A phenylalanine on a helix near the target's C-terminus sits in the middle of this binding site, with nanobody side chains gathered around its ring. The target is a helix-turn-helix domain protein from Microbacterium, and the sequence here may be just one domain of it. All structures and binding effects below are predictions, so they may be mistaken.

Target sequence: MTITATGEHALLTIDEVATELRRTPASVRWLIQDGQLKSGKLGGRRLIRRSDLNAWIEAAFAEAG

Starting nanobody (VHH): EVQLQASGGGFVQPGGSLRLSCAASGATTSNALMGWFRQAPGKEREFVSAIRVSDENIHYYADSVKGRFTISRDNSKNTVYLQMNSLRAEDTATYYCAWLDLSSDTKPEPYWGQGTQVTVSS

Predicted complex (target, then binder):
């Protein structure tokens, strides 16, 4: 059993998001730069909240629908 | 490109269970999510659940269904299921299956199937 939604406030690195989506870290950085994926800095590291990643997934499904 | 066939809807009393199925065909890829959305009359379509086609351990649930609904997939990898337990009147909706292609670094592309009706009423 794997838990993928451990708390809405869990923080992910760019590399962790890229791994989950099976896309490149560059593509994740582009989503952040483009404003599609919300992120912030903590201790000099760029982090993404689990809830914001999940929201991006939701929006991606809905975009053409 | 991707065709989706949803089935398994029906009428059930509160507290009951239903299992929805969604079969994907056509130009399917391994880097994709399959998901369920629902829409009640007069409301916006809302997310229910999603699962990675190639890895059942990657799944997502809306808070309103967590603990009651379970998403899973067939070993053939192009059919997903939504087991809906402890159904409530608020779960009444048309349920839609969707496919999200993540296989390139470009904009993800969604595909949608026809809905199946779930009605929960005493």
């Amino acid at each position: 059993m794997t838990i993928t939604a451990t708390g809405e406030h869990a923080l992910l690195t760019i590399d962790e998001v890229a791994t989950e989506l099976r896309r490149t870290p560059a593509s994740v950085r582009w989503l952040i730069q483009d404003g599609q994926l919300k992120s912030g800095k903590l201790g000099g590291r760029r982090l993404i909240r689990r809830s914001d990643l999940n929201a991006w997934i939701e929006a991606a499904f809905a975009e053409a629908g | 490109e991707v065709q989706l066939q949803a089935s398994g809807g029906g009428f059930v009393q509160p507290g009951g269970s239903l299992r929805l199925s969604c079969a994907a065909s056509g130009a399917t890829t391994s880097n994709a999510l399959m998901g369920w959305f629902r829409q009640a009359p007069g409301k916006e379509r809302e997310f229910v659940s999603a699962i990675r086609v190639s890895d059942e351990n990657i799944h997502y649930y809306a808070d309103s269904v967590k603990g009651r609904f379970t998403i899973s997939r067939d070993n053939s990898k192009n059919t997903v299921y939504l087991q809906m337990n402890s159904l409530r009147a608020e779960d009444t909706a048309t349920y839609y299956c969707a496919w999200l292609d993540l296989s390139s670094d470009t904009k993800p592309e969604p595909y949608w199937g026809q809905g199946t009706q779930v009605t929960v009423s005493s």

Numbering runs sequentially along each chain and follows no antibody scheme. The phenylalanine is target Phe61, and in the starting design it is surrounded by binder Leu33, Phe37, Ala50, Ala98, Leu100 and Pro110. The other main part of the site is a polar target loop carrying Arg22, Arg23 and Thr24. The binder's CDR1 and CDR2 meet this loop around Arg22, while CDR3 runs past Arg23 and Thr24. Each variant is made from the best design so far, called the parent, and is compared with it.

## Ser104Asp

Ser104Asp, in CDR3, is computed to be strongly unfavorable. In the parent, Ser104 hydrogen-bonds to target Arg23 through its backbone. An aspartate near an arginine might look attractive, but the variant cannot be placed on the target with confidence. The original bond does not use the serine side chain, so the contacts leave the loss unexplained. The starting design remains the parent.

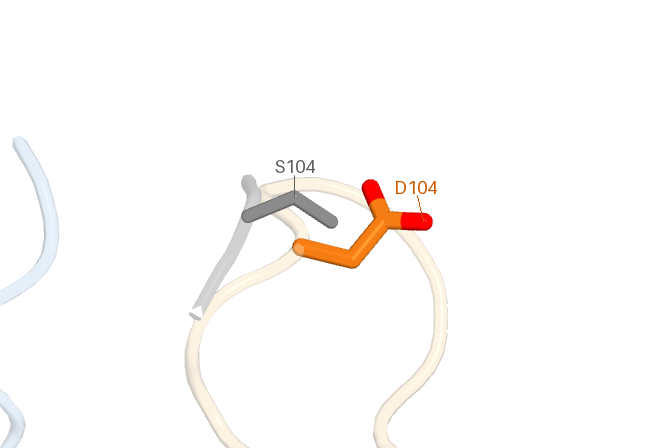
Ser104Asp, with the old side chain gray and the new one orange; target residues are blue in close-ups, though none is near enough to appear here. Dashes in these pictures mark polar contacts in a single prediction; the discussion ignores those that don't recur across predictions.

## Asp55Tyr and Ser104Gln

Together, Asp55Tyr in CDR2 and Ser104Gln in CDR3 are computed to be favorable. Asp55 forms a salt bridge with target Arg22, whereas Tyr55 lies against that arginine and the neighboring binder Glu56 takes over the bridge. Binder Ser54 loses its hydrogen bond to Arg22, and Gln104 keeps the backbone bond to target Arg23.

Arg22 thus gains an aromatic partner while still having a countercharge, a plausible benefit, although this variant cannot separate the mutations. Both are carried forward in the new parent.

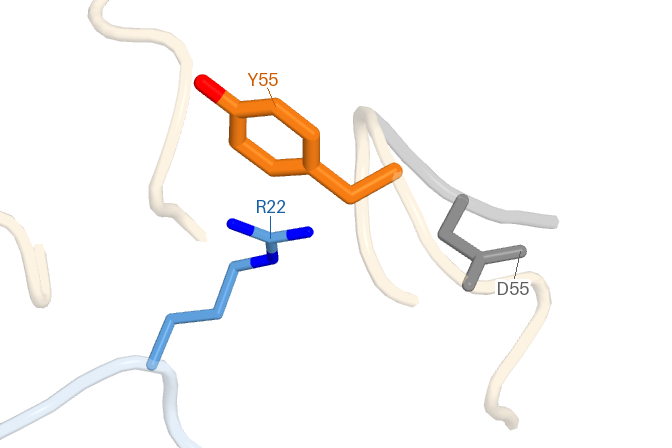
Asp55Tyr beside target Arg22.

## Asn31Ser

In CDR1, Asn31Ser is computed to be unfavorable by a wide margin. Asn31 hydrogen-bonds to the backbone of target Leu21 and Arg22, and with serine there is no reliable model of the complex. Serine is also polar, but it is probably too short to reproduce the amide's bonds. Asn31 stays.

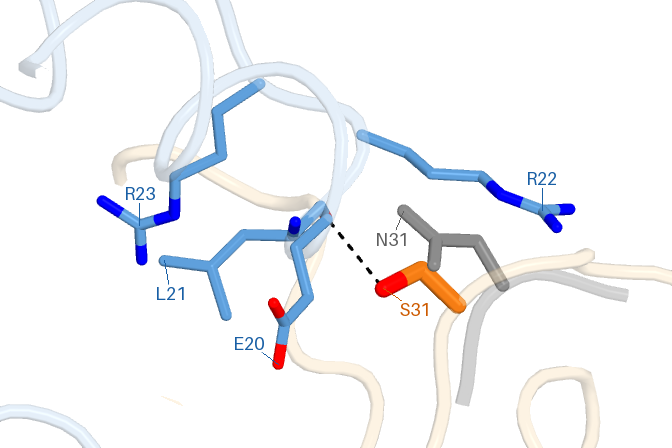
Asn31Ser with target Glu20, Leu21, Arg22 and Arg23.

## Leu100Gln

The CDR3 mutation Leu100Gln is computed to be highly unfavorable and is dropped. Leu100 rests against target Ala60 and Phe61, while the glutamine variant finds no convincing binding arrangement. The likely cost is placing an amide, which needs water or hydrogen-bond partners, against a methyl group and a phenyl ring.

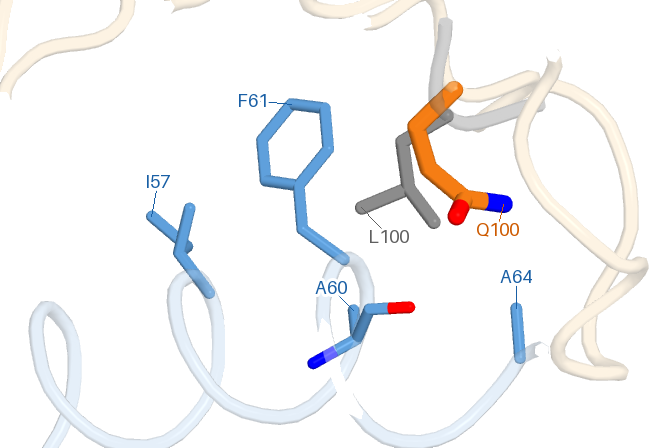
Leu100Gln with target Ile57, Ala60, Phe61 and Ala64.

## Arg52Met

For Arg52Met, in CDR2, the effect is computed to be strongly unfavorable. Binder Arg52 lies against target Arg22 despite their like charges. Methionine removes that repulsion and touches target Leu21 instead. Binder Asn31 now packs against Arg22 and Tyr55 hydrogen-bonds to it, but the Glu56 salt bridge disappears.

Arg52 may help organize the charged groups here, so an apparent charge conflict is best judged together with its neighbors. The parent keeps its arginine.

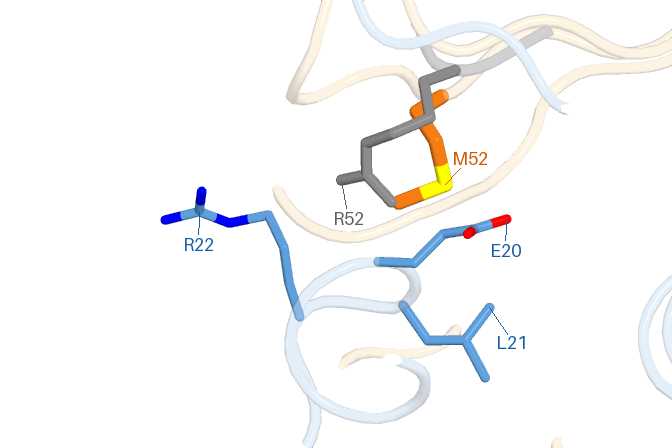
Arg52Met near target Glu20, Leu21 and Arg22.

## Leu33Phe

Enlarging a CDR1 side chain with Leu33Phe is computed to be very unfavorable. In the parent, Leu33 touches both Ile57 and Phe61 of the target. Phe33 retains only the Phe61 contact, and a hydrogen bond gained between binder Arg52 and the backbone of target Leu21 does not compensate. The branched leucine seems to fit this surface better than a flat ring, and it is retained.

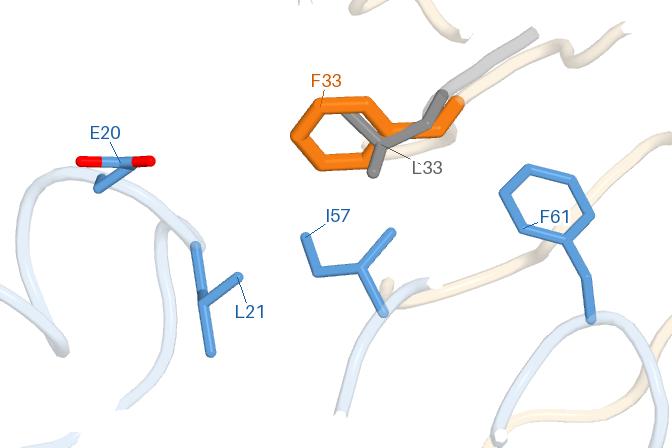
Leu33Phe among target Glu20, Leu21, Ile57 and Phe61.

## Lys107Tyr

The variant with Lys107Tyr in CDR3 is computed to be sharply unfavorable. Lys107 both lies along target Glu63 and forms a salt bridge with it. Tyrosine preserves the packing but cannot pair with the charge, which suggests that the positive charge is the valuable part. The parent is unchanged.

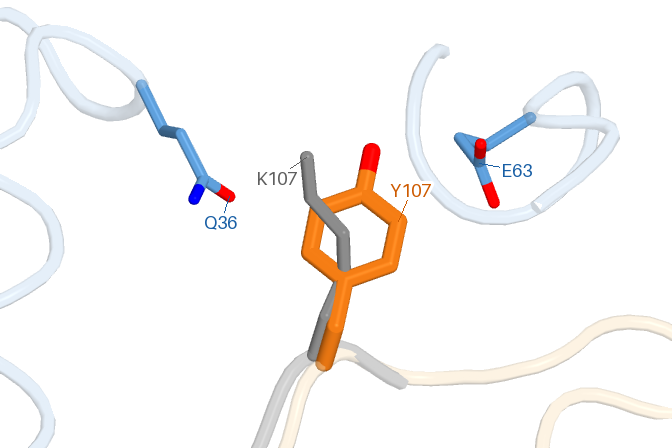
Lys107Tyr with target Gln36 and Glu63.

## Trp99Thr

Trp99Thr, also in CDR3, is computed to be strongly unfavorable. Trp99 only grazes target Phe61, yet the threonine variant has no dependable placement on the target. So slight a contact does not explain the result. The tryptophan, which stays, may support the loop shape that presents its neighbors Ala98 and Leu100.

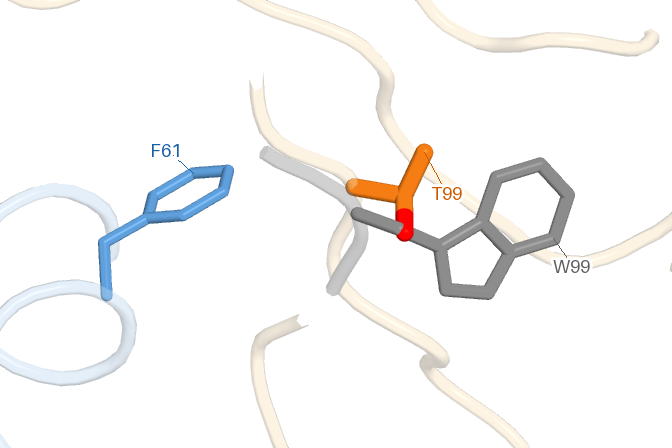
Trp99Thr and target Phe61.

## Arg52Tyr and Thr106Asp

Combining Arg52Tyr in CDR2 with Thr106Asp in CDR3 is computed to be highly unfavorable. In the parent, Arg52 leans on target Arg22 and the Thr106 backbone hydrogen-bonds to target Arg23. The variant's complex is too uncertain for new contacts to be read. Either mutation or both could be responsible, and neither is kept.

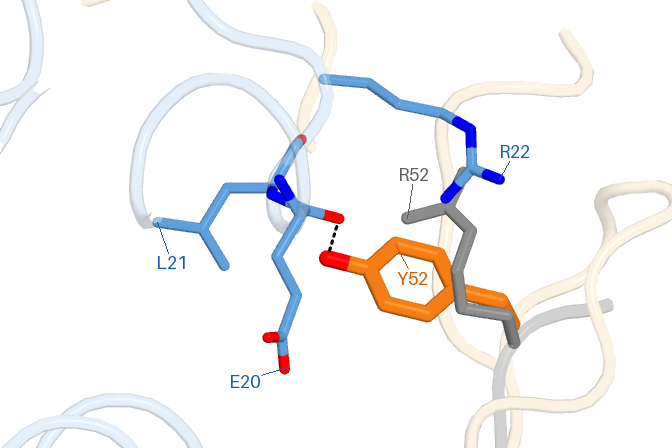
Arg52Tyr with target Glu20, Leu21 and Arg22.

## Tyr55Thr and Ala98Val

The pair Tyr55Thr in CDR2 and Ala98Val in CDR3 is computed to be unfavorable by a large margin. Tyr55's packing against target Arg22 is lost, and threonine makes no lasting contact in its place. Val98 touches target Phe61, as alanine does.

Other contacts shift too. Binder Phe37 gains target Ala62 and binder Phe47 gains Phe61, while binder Leu33 leaves target Ile57 and binder Asp105 loses its backbone bond to target Arg23. The bulkier valine may displace the helix, but its effect cannot be separated from that of losing the tyrosine. Both mutations are discarded.

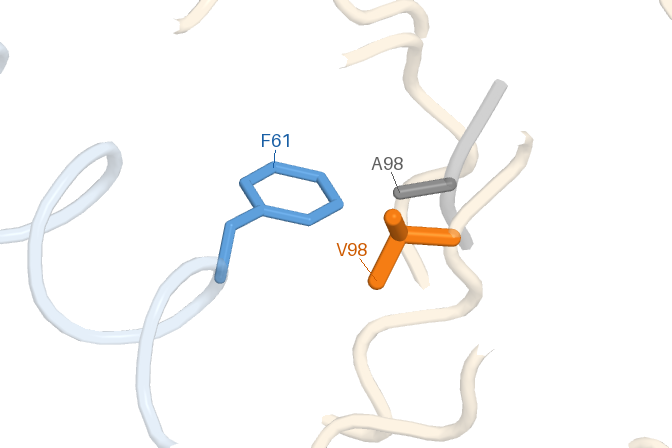
Ala98Val beside target Phe61.

## Asp105Glu and Pro108Gly

Within CDR3, Asp105Glu and Pro108Gly are jointly computed to be very unfavorable. Asp105 bonds through its backbone to target Arg23, hydrogen-bonds to Thr24 and nestles against Thr24 and Ser27. Pro108 rests on target Trp56. No trustworthy complex emerges for the variant. A longer acid could overshoot its partner, and glycine both removes a packing surface and loosens the loop, but their shares of the loss are unknown. The parent stands.

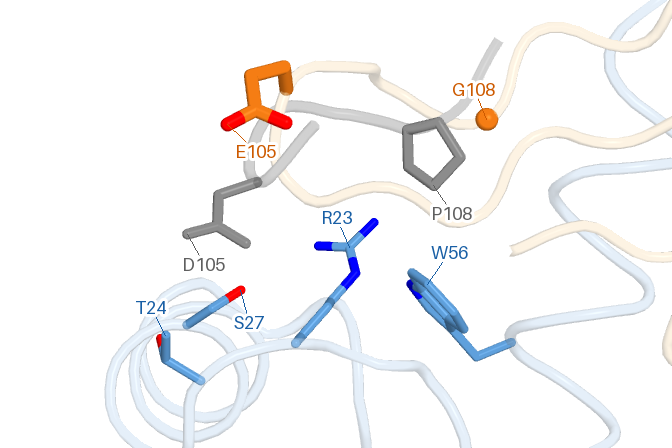
Asp105Glu and Pro108Gly with target Arg23, Thr24, Ser27 and Trp56.

## Asn31Asp

Back in CDR1, Asn31Asp is computed to be strongly unfavorable. The parent's hydrogen bonds to the backbone of target Leu21 and Arg22 give way to a complex with no well-defined arrangement. Aspartate has nearly the shape of asparagine, but it is charged and lacks the donor NH2. Taken with the serine result, this suggests that the position needs both the reach and the chemistry of the amide, which is kept.

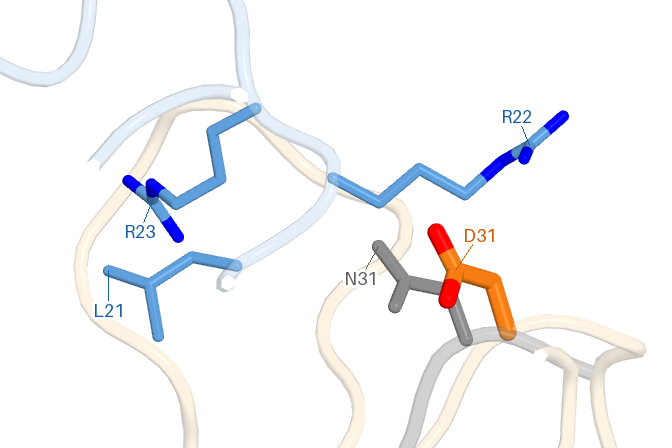
Asn31Asp next to target Leu21, Arg22 and Arg23.

## Ala50Ser

Adding a hydroxyl in CDR2 through Ala50Ser is computed to be highly unfavorable. Ala50 sits against target Phe61, and the serine variant cannot be positioned reliably. As with Leu100Gln, a polar group beside the ring probably gives up water without finding a replacement partner. Alanine remains.

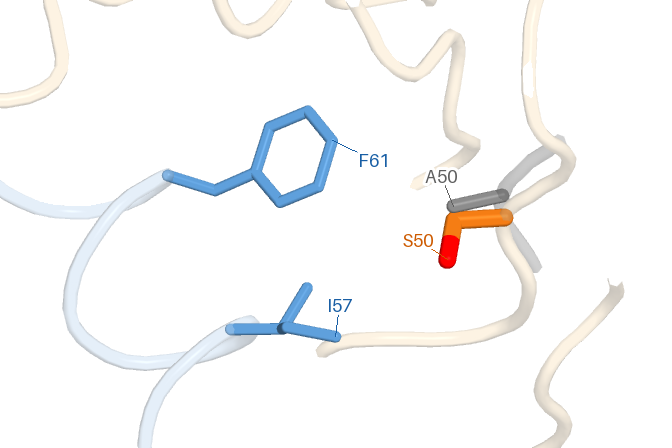
Ala50Ser with target Ile57 and Phe61.

## Tyr55Asp

Tyr55Asp, which restores the starting CDR2 residue while keeping Gln104, is computed to be unfavorable. Aromatic packing on target Arg22 is exchanged for a salt bridge from Asp55, and binder Glu56 loses its own bridge. Binder Ser54 again hydrogen-bonds to Arg22, and binder Arg52 gains a bond to the backbone of target Leu21.

This variant isolates position 55, and tyrosine comes out ahead and stays. Its packing, combined with the Glu56 bridge, appears to be worth more than the added polar contacts.

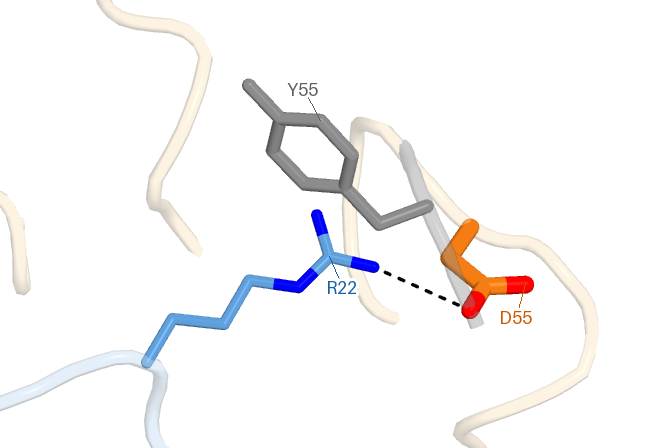
Tyr55Asp beside target Arg22.

## Pro110Ser

Toward the end of CDR3, Pro110Ser is computed to be favorable. Pro110 packs against target Phe61 and Glu63. Serine still touches Phe61 and adds hydrogen bonds to the backbone of both residues, while binder Leu102 gains packing against target Arg23.

The contrast with Ala50Ser is useful: a polar residue near Phe61 probably succeeds here because the target's main chain offers it partners. Removing the proline may also let the loop settle differently. This variant becomes the parent.

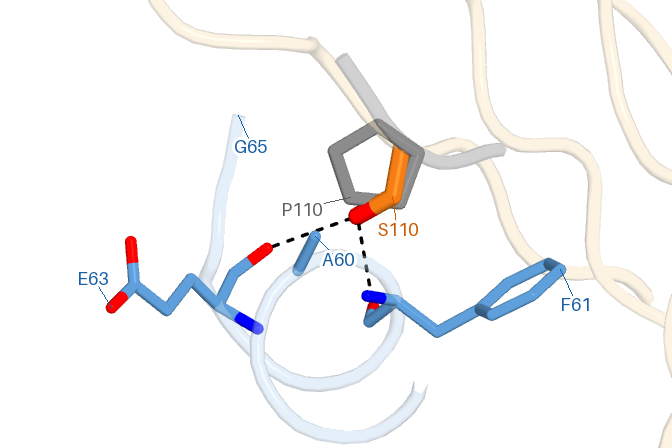
Pro110Ser with target Ala60, Phe61, Glu63 and Gly65.

## Tyr55Asn and Ala98Pro

With Tyr55Asn in CDR2 and Ala98Pro in CDR3, the change is computed to be unfavorable. Pro98 maintains alanine's contact with target Phe61, but Asn55 has no persistent contact to replace the ring on target Arg22. Binder Ser54 regains its bond to Arg22, while the Glu56 salt bridge and Leu102's packing on target Arg23 are lost. This fits the value of Tyr55, though the proline may contribute too. Neither mutation is adopted.

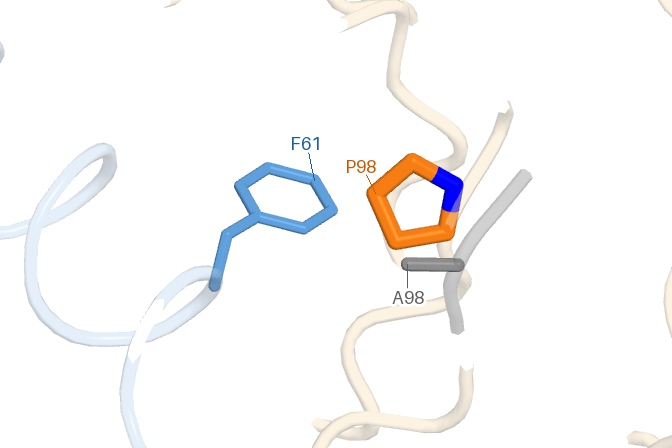
Ala98Pro beside target Phe61.

## The resulting design

The best design overall carries Asp55Tyr, Ser104Gln and Pro110Ser. Relative to the start, this combination is computed to be strongly favorable, and its interface is predicted with confidence.

Final sequence: EVQLQASGGGFVQPGGSLRLSCAASGATTSNALMGWFRQAPGKEREFVSAIRVSYENIHYYADSVKGRFTISRDNSKNTVYLQMNSLRAEDTATYYCAWLDLSQDTKPESYWGQGTQVTVSS

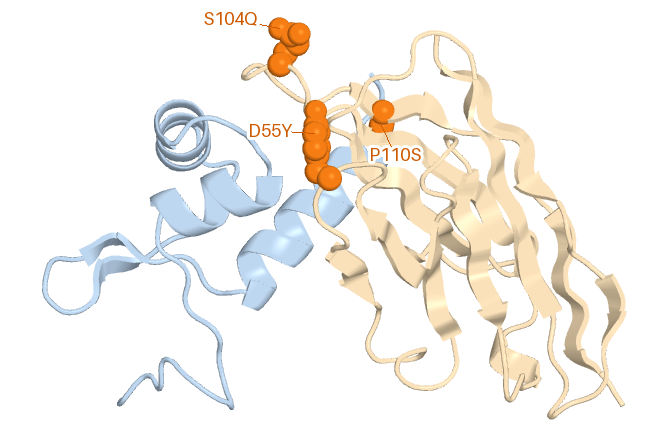
The whole final complex, with the target pale blue, the binder pale orange and the side chains changed by Asp55Tyr, Ser104Gln and Pro110Ser as orange spheres.

## What this target wants

The predictions favor a close-fitting, nonpolar pocket for target Phe61, with leucines at binder positions 33 and 100, alanines at 50 and 98, and framework Phe37 and Trp112 alongside. They disfavor polar groups at 50 and 100 and a larger ring at 33. The case for alanine at 98 is less certain, since it changes only together with position 55. At 110, where the target backbone is within reach, they prefer a hydrogen-bonding serine to proline.

Around target Arg22, the favored binder residues are an asparagine at 31 for the backbone, an arginine at 52, a tyrosine at 55 for packing and Glu56 as the countercharge. Target Arg23 is held mostly by the CDR3 backbone at 102 and 104 to 106, so loop shape probably matters there. Glutamine is accommodated at 104, whereas aspartate is not. Binder Asp105 meets target Thr24, and a positive side chain at 107 is preferred opposite target Glu63.

The predictions also argue against changes that merely look harmless, such as replacing Asn31 with a similar polar residue, removing Arg52 to relieve its like-charge contact, or shrinking Trp99 because it makes so little contact with the target.